# Substitutions in a nanobody against a Crocinitomix DUF1987 protein

The target is a DUF1987 domain-containing protein from Crocinitomix: MDVITEGSKRTPKIRADFDDGIIEISGISLPENAYDYFLPLHELLDNYITNPRERTTLNFKMEYLNTGSALSVRNLILKLNNKLPKGTLDVNWFYELDDIDILETGQELASLFDNCTFQYIEVDEF

The starting nanobody, numbered sequentially along its chain, is: QVQLVESGGGLVQAGGSLRLSCAASGSTFRLSAMGWYRQAPGKQREVVATSYSNGFTYYADSVKGRFTISRDNDKNTVDLQMNNLKPEDTADYYCRAVEFQGGGTPYDYWGQGTQVTVSS

Folding the sequences together gives this model.
Amino acid sequence: MDVITEGSKRTPKIRADFDDGIIEISGISLPENAYDYFLPLHELLDNYITNPRERTTLNFKMEYLNTGSALSVRNLILKLNNKLPKGTLDVNWFYELDDIDILETGQELASLFDNCTFQYIEVDEF
Amino acid sequence: QVQLVESGGGLVQAGGSLRLSCAASGSTFRLSAMGWYRQAPGKQREVVATSYSNGFTYYADSVKGRFTISRDNDKNTVDLQMNNLKPEDTADYYCRAVEFQGGGTPYDYWGQGTQVTVSS
């Protein structure tokens, strides 16, 4: 699995294994420019969707997600939801047991998509 | 509106080197990405290398280790150093830039292209 961006105290780590069709975004997301931060992943996904794996998995392990980052996440999922073959996208939304805000964010996002299996995965802590 | 001007193309023998340059004008913002695409006769345009403002750099597998992209944010220029050139690198090379002004639609801009011919 290759690291696209390492992340920081304020920006998420982005990892991808395009041979296995797995993309993972984790940590705290408060980038100064969310469009710029996620643009490389968007363009790597544009290439991936021309010859995707049988299944594609997005893992979101977000400790915090501001409004601009939520829009970026929405647009990443929407790209794959609209472009991948029907029934081949899994979205795993991880949340800590007591973090109602992260869980509710995932639930709101999930309501926008019609071509993915959106799952909520409870963890004790990240 | 962003305008892109390429230079540096030409004819070179296999194993040789060329440096392409692209200058962007007309933007008041740092460009989100600048990079190079190429199109050989009868083929689709393909990405060669892209420099993203977040620090990530992409290279196509076919050019990794031979080509180096570099960007000067103060001058809004992007260069492509092409070493160990092969006949299969022969193509029209196009500069690309992405501009995002915040709160709007991002814009893709393309240069007119510069021809690179690598003779065997």
């Amino acid at each position: 699995m290759d690291v696209i961006t390492e992340g920081s105290k304020r920006t998420p780590k982005i990892r991808a294994d395009f041979d296995d069709g797995i993309i993972e975004i984790s940590g705290i997301s408060l980038p100064e420019n969310a469009y710029d931060y996620f643009l490389p992943l968007h363009e790597l996904l544009d290439n991936y969707i021309t010859n995707p794996r049988e299944r594609t998995t997005l893992n979101f392990k977000m400790e915090y997600l501001n409004t601009g980052s939520a829009l970026s996440v929405r647009n990443l999922i929407l790209k794959l939801n609209n472009k991948l073959p029907k029934g081949t996208l899994d979205v795993n939304w991880f949340y800590e047991l007591d973090d109602i805000d992260i869980l509710e964010t995932g639930q709101e996002l999930a309501s926008l998509f019609d071509n993915c299996t959106f799952q909520y995965i409870e963890v004790d802590e990240f | 509106q962003v305008q892109l001007v390429e230079s540096g193309g030409g004819l070179v023998q296999a194993g040789g080197s060329l440096r392409l340059s692209c200058a962007a004008s007309g933007s008041t913002f740092r460009l989100s990405a600048m990079g190079w695409y190429r199109q050989a006769p009868g083929k689709q345009r393909e990405v060669v290398a892209t420099s993203y403002s977040n620090g990530f750099t992409y290279y196509a597998d076919s050019v990794k280790g031979r080509f180096t992209i570099s960007r000067d944010n103060d001058k809004n220029t992007v260069d492509l150093q092409m070493n160990n050139l092969k006949p299969e690198d022969t193509a029209d090379y196009y500069c690309r830039a992405v501009e995002f002004q915040g709160g709007g639609t991002p814009y893709d801009y393309w240069g007119q292209g510069t021809q690179v011919t690598v003779s065997s």

Every structure and outcome below reflects how a structure prediction model sees the interface, and none is a laboratory measurement.

## Valine 98 to isoleucine

Predicted affinity decreases sharply with isoleucine at this CDR3 position. The binder's Val98 only grazes the target's Tyr35, Leu39 and Glu43, yet adding a methyl group leaves the nanobody without a reliable placement. This suggests a site sensitive to side-chain shape. The starting design remains the incumbent.

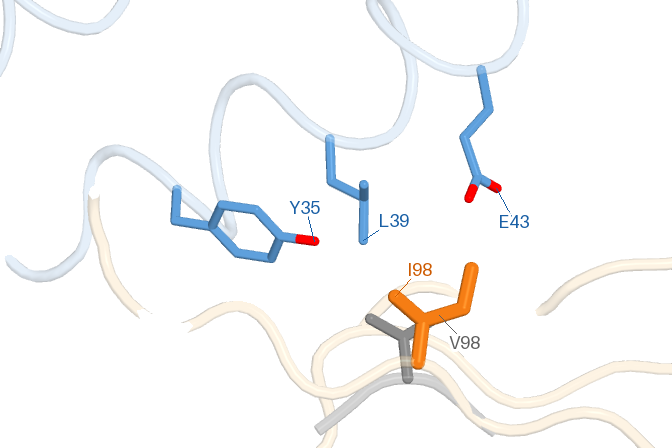
Valine 98 (gray) to isoleucine (orange), overlaid on the earlier pose, with target Tyr35, Leu39 and Glu43 in blue. Dashes in these pictures mark polar contacts in a single prediction; only those that persist from model to model count as bonds in the text.

## Arginine 30 to serine and tyrosine 58 to arginine

The modelled interface improves greatly with this pair, and the design becomes the incumbent. In CDR1, Arg30 forms a salt bridge with target Asp36, which Ser30 scarcely reaches. In CDR2, Arg58 rests against target Leu44, as Tyr58 does before it. These contacts do not explain the gain, and neither substitution can be credited alone.

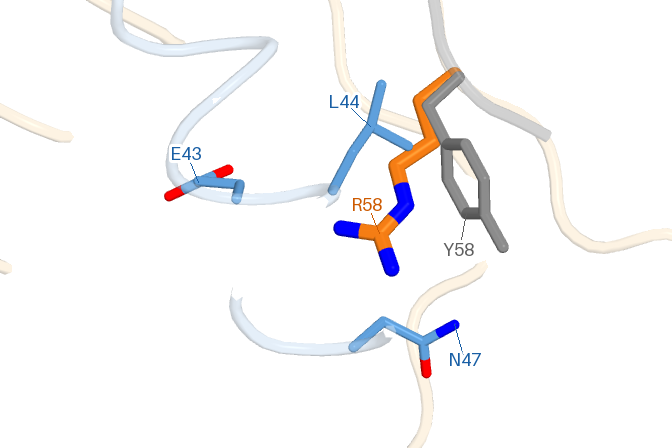
Tyrosine 58 to arginine, with target Glu43, Leu44 and Asn47.

## Serine 32 to asparagine, tyrosine 52 to tryptophan and phenylalanine 100 to tyrosine

Computed binding goes down steeply, so the incumbent stands. Its Ser32 and Phe100 lie against target Tyr35, and Ser32 hydrogen-bonds to target Asp36. Its Tyr52 covers target Leu39, Pro40 and Glu43 and hydrogen-bonds to the glutamate. Every replacement is larger, so crowding may be why the model cannot place this design confidently.

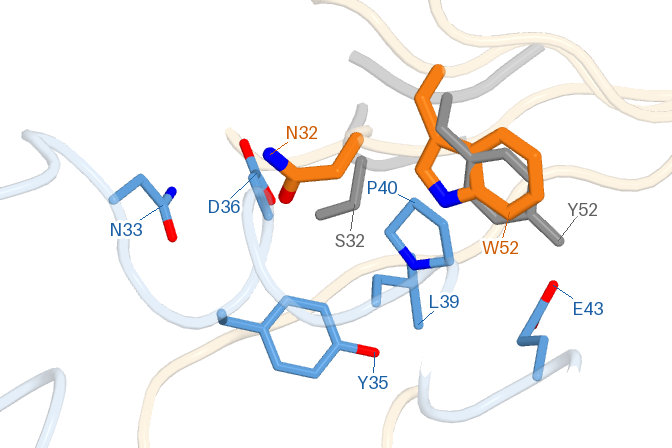
Tyrosine 52 to tryptophan and serine 32 to asparagine, overlaid on the earlier pose near target Tyr35, Asp36, Leu39, Pro40 and Glu43.

## Phenylalanine 100 to glutamate, threonine 105 to isoleucine and aspartate 108 to tyrosine

Predicted affinity increases, and all three CDR3 substitutions are carried forward. Glu100 keeps the packing against target Tyr35. Ile105 and Tyr108 brush target Tyr35 and Glu43, respectively, from positions that previously lack steady contact. The binder's Val98 now packs against target Leu39, while its Pro106 loses its packing against Tyr35. Removing Asp108 may ease repulsion from an acidic surface, although that substitution is not isolated.

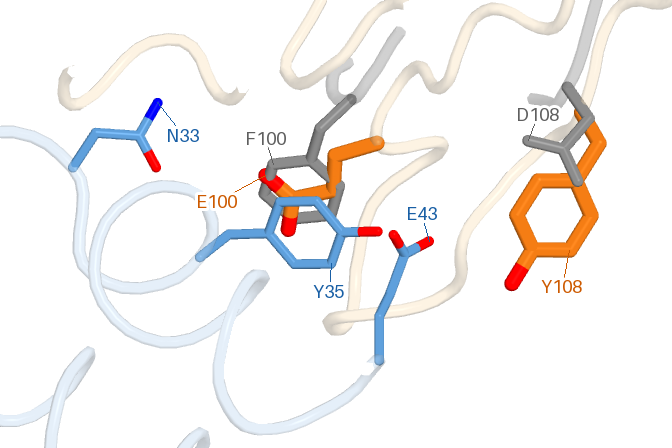
Phenylalanine 100 to glutamate and aspartate 108 to tyrosine, with target Asn33, Tyr35 and Glu43.

## Serine 32 to glycine, tyrosine 52 to phenylalanine and serine 53 to proline

By the model, this design is far less likely to bind, and it is set aside. Each substitution removes a hydrogen-bonding hydroxyl: the incumbent's Ser32 and Ser53 engage target Asp36, and its Tyr52 engages target Glu43. Losing these donors together may explain why no dependable pose emerges.

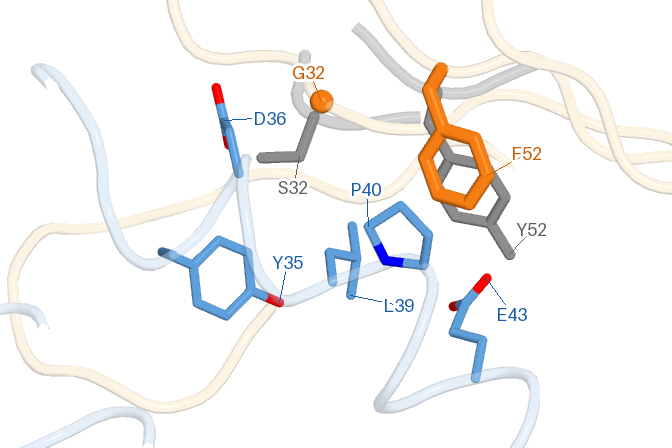
Tyrosine 52 to phenylalanine and serine 32 to glycine, overlaid on the earlier pose near target Tyr35, Asp36 and Glu43.

## Valine 98 to methionine, glutamate 100 to aspartate and glycine 104 to glutamate

The modelled interface deteriorates severely, and the incumbent is retained. Its Val98 meets target Leu39, its Glu100 meets target Tyr35, and its Gly104 skims target Tyr35, Leu71 and Asn75. The new complex is too uncertain to show which CDR3 substitution does the damage.

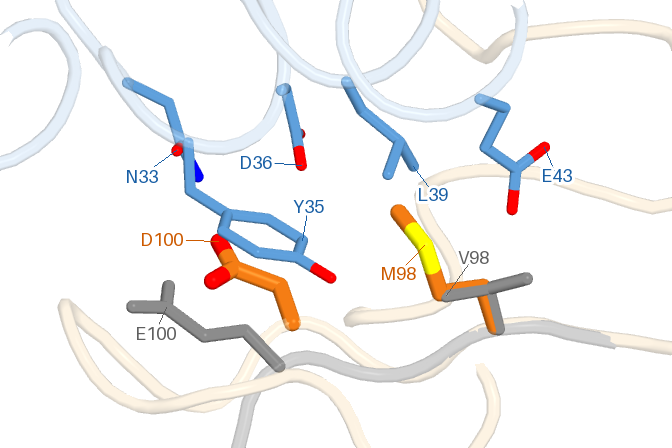
Valine 98 to methionine and glutamate 100 to aspartate, overlaid on the earlier pose near target Tyr35, Leu39 and Glu43.

## Tyrosine 52 to phenylalanine

With phenylalanine as the only change, computed binding goes down, and tyrosine stays. The ring still covers target Leu39, Pro40 and Glu43, but the hydrogen bond to Glu43 disappears. In CDR3, Val98 loses its packing against target Leu39 and Pro106 returns to target Tyr35. Since only the hydroxyl is removed, its bond to the carboxylate probably contributes beyond what the ring supplies.

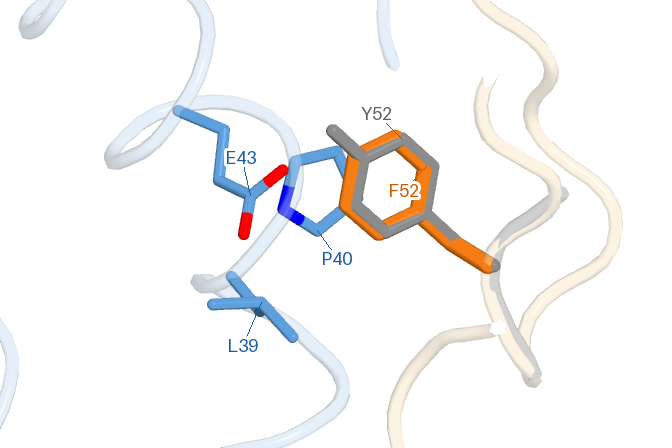
Tyrosine 52 to phenylalanine, with target Leu39, Pro40 and Glu43.

## Valine 98 to threonine, glycine 103 to asparagine and glycine 104 to glutamate

A large decrease in predicted affinity leaves the incumbent in place. Threonine brings a polar group to where Val98 meets the target's nonpolar Leu39. The binder's two glycines, lightly touching target Leu71 and Asn75, give way to bulkier, less flexible residues. Either effect could matter, but the model offers no trustworthy pose to inspect.

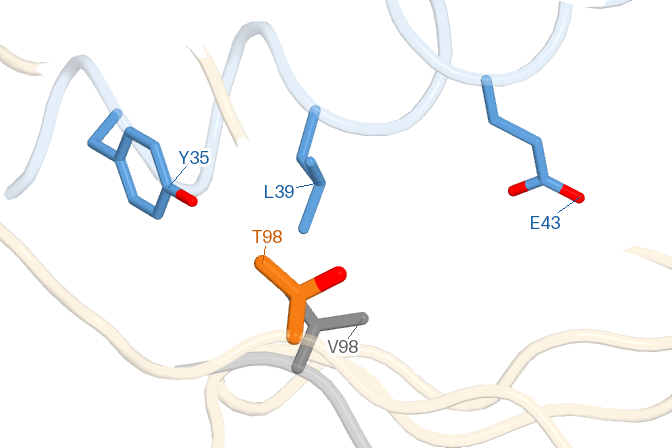
Valine 98 to threonine, with target Tyr35, Leu39 and Glu43.

## Tyrosine 52 to tryptophan, valine 98 to glutamate and glutamate 100 to tyrosine

Computed binding drops far below that of the incumbent, which is kept. The design enlarges the ring over target Pro40, puts a charge where valine meets target Leu39, and removes a charge beside target Tyr35. Its placement is unresolved, so these remain only possible causes.

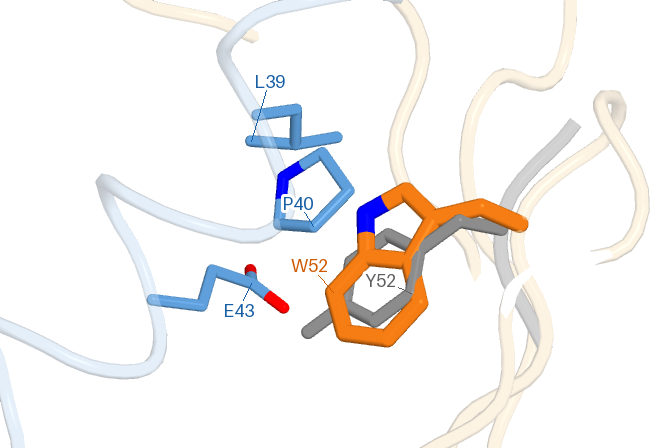
Tyrosine 52 to tryptophan, overlaid on the earlier pose near target Leu39, Pro40 and Glu43.

## Glutamate 100 to glutamine

Glutamine alone decreases predicted affinity greatly and is not adopted. Both side chains pack against target Tyr35, so the contacts do not account for the difference. Their similar size points to a role for the carboxylate in this loop, although earlier designs dock with an uncharged Phe100.

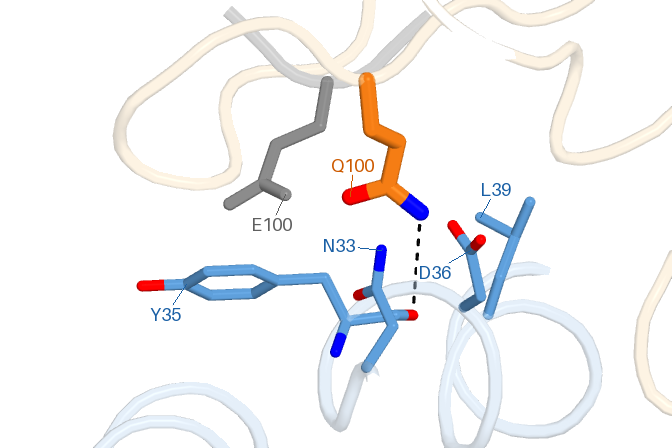
Glutamate 100 to glutamine, with target Asn33, Tyr35, Asp36 and Leu39.

## Tyrosine 52 to leucine and valine 98 to threonine

The model finds this pair much less likely to bind, and the incumbent holds. Its Tyr52 and Val98 both touch target Leu39. Leucine lacks the flat ring and the hydroxyl that reaches target Glu43, while threonine is more polar than valine. Disturbing that shared patch may be why the design has no settled pose.

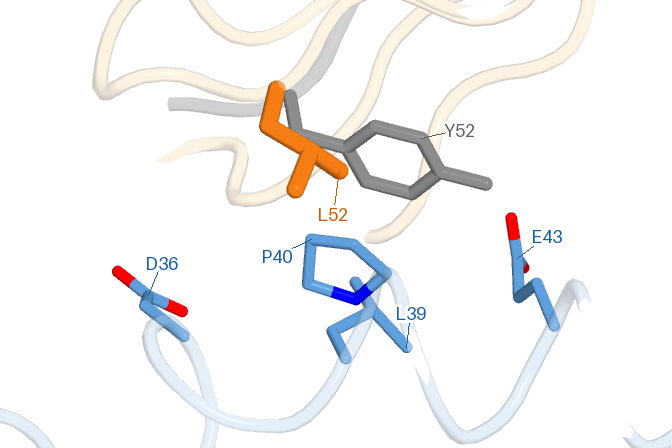
Tyrosine 52 to leucine, overlaid on the earlier pose near target Asp36, Leu39, Pro40 and Glu43.

## Glycine 103 to methionine

Computed binding is essentially unchanged with methionine, so the incumbent keeps glycine. Either residue makes only glancing contact with target Leu71 and Asn75. The position appears to accommodate a long nonpolar side chain without gaining useful packing.

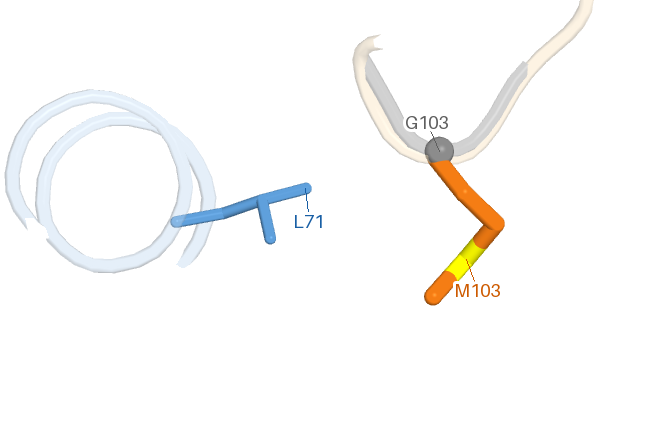
Glycine 103 to methionine, with target Leu71.

## Tyrosine 52 to glycine and glutamate 100 to lysine

The modelled interface deteriorates drastically, and neither substitution is kept. Glycine removes the whole side chain that covers target Leu39, Pro40 and Glu43, and lysine reverses the charge beside target Tyr35. The model finds no convincing arrangement, consistent with the sensitivity of both positions to single substitutions.

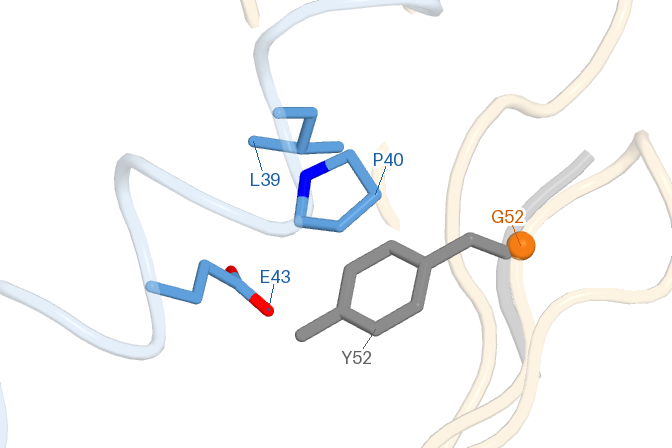
Tyrosine 52 to glycine, overlaid on the earlier pose near target Leu39, Pro40 and Glu43.

## Glycine 104 to aspartate

Predicted affinity decreases with aspartate, and glycine is retained. The binder's Gly104 skims target Tyr35, Leu71 and Asn75, whereas Asp104 packs against Tyr35. The closer contact may not repay the cost of partly burying a charge or restricting the loop's backbone.

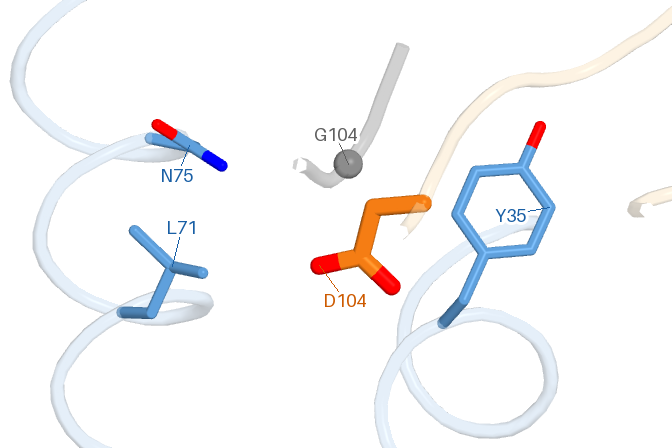
Glycine 104 to aspartate, with target Tyr35, Leu71 and Asn75.

## Tyrosine 52 to lysine, serine 53 to glycine and arginine 58 to isoleucine

Computed binding goes down heavily, leaving the incumbent unchanged. The design gives up the Tyr52 ring, the Ser53 hydroxyl that bonds to target Asp36, and the arginine lying against target Leu44. Lysine could in principle pair with target Glu43, but no reliable pose supports that idea.

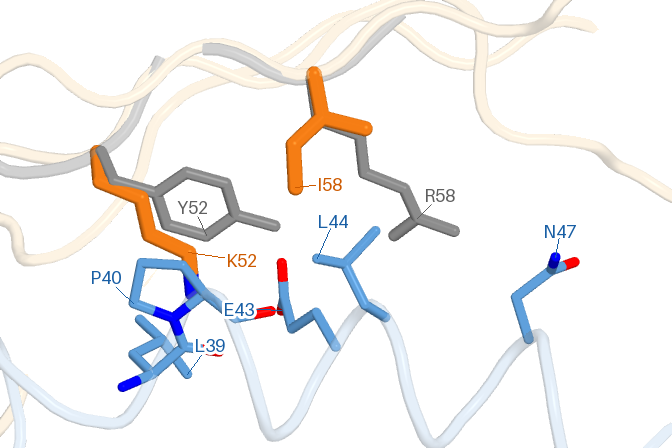
Tyrosine 52 to lysine and arginine 58 to isoleucine, overlaid on the earlier pose near target Leu39, Pro40, Glu43 and Leu44.

## Phenylalanine 56 to serine

With serine at this CDR2 position, the modelled interface improves, giving a new incumbent. Phe56 packs against target Ile4, Pro40 and Leu44, whereas Ser56 makes no lasting contact. The binder's Arg58 leaves target Leu44 to pack against Ile4 and hydrogen-bond to its backbone. Its Ser32 and Ser53 lose their bonds to target Asp36, and Ser32 bonds to target Tyr35 instead. Removing the ring plausibly clears a path for Arg58 to the target's strand.

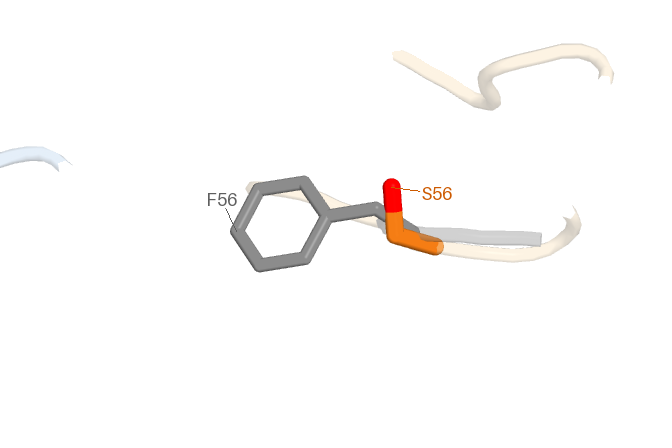
Phenylalanine 56 to serine, with the previous binder overlaid on the new pose.

## Serine 53 to asparagine

Asparagine makes the design less likely to bind, by the model, and serine stays. Ser53 now scarcely reaches target Asp36, while Asn53 packs against it and forms a hydrogen bond. However, the binder's Ser32 switches its bond from target Tyr35 back to Asp36, and its Arg58 and Arg96 lose packing against target Pro40 and Glu43, respectively. The local gain seems to compromise the wider fit.

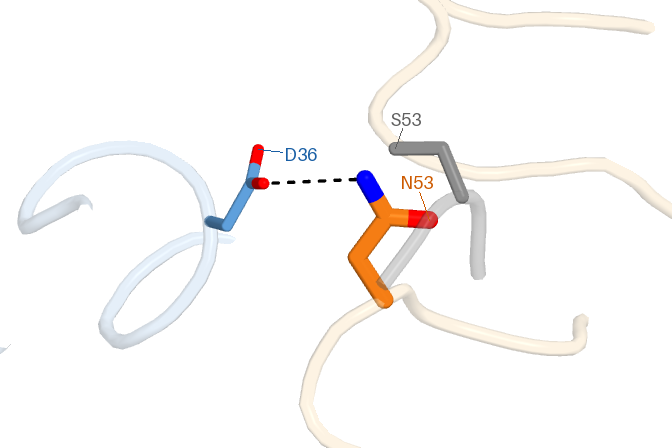
Serine 53 to asparagine, with target Asp36.

## The resulting design and what the predictions favor

The best design combines arginine 30 to serine, phenylalanine 56 to serine, tyrosine 58 to arginine, phenylalanine 100 to glutamate, threonine 105 to isoleucine and aspartate 108 to tyrosine. Its predicted affinity is far above that of the starting nanobody, and its interface is modelled with confidence.

Its sequence is: QVQLVESGGGLVQAGGSLRLSCAASGSTFSLSAMGWYRQAPGKQREVVATSYSNGSTRYADSVKGRFTISRDNDKNTVDLQMNNLKPEDTADYYCRAVEEQGGGIPYYYWGQGTQVTVSS

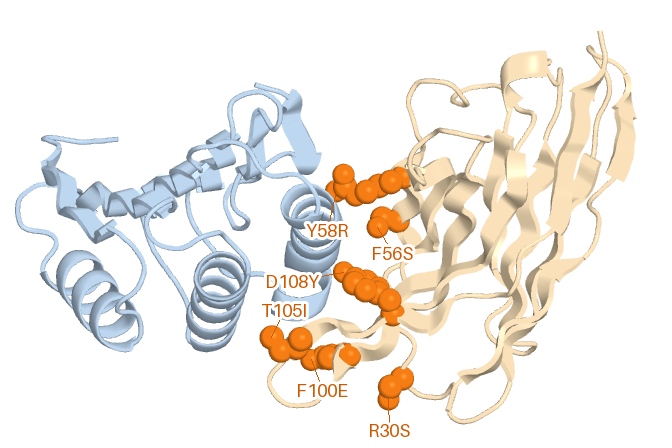
The final complex, with the target pale blue, the binder pale orange and side chains that differ from the start as orange spheres.

The predictions favor a binder that covers the target's helical Tyr35, Leu39 and Pro40 and offers polar partners to the nearby acids. Tyrosine suits binder position 52, supplying both a ring for packing and a hydroxyl for target Glu43, which also forms a salt bridge with the binder's Arg96. Small, nonpolar Val98 suits target Leu39, while Glu100 and Ser32 engage target Tyr35.

Around this core, a small residue at position 56 is favored alongside Arg58, which hydrogen-bonds to target Thr5 and the Ile4 backbone. In CDR3, Tyr108 bonds to target Asp46, Pro106 lies against target Leu39 and His42, and Ile105 and the Gly103 backbone meet target Asn75, although the separate contributions of these contacts are unknown.

Single substitutions argue against phenylalanine at binder position 52, asparagine at 53, isoleucine at 98, glutamine at 100 and aspartate at 104. Every design that replaces Tyr52, Val98 or Glu100 lowers computed binding, even when the change is conservative. Contact with target Asp36 appears dispensable, and the predictions do not favor adding it at the expense of the surrounding fit.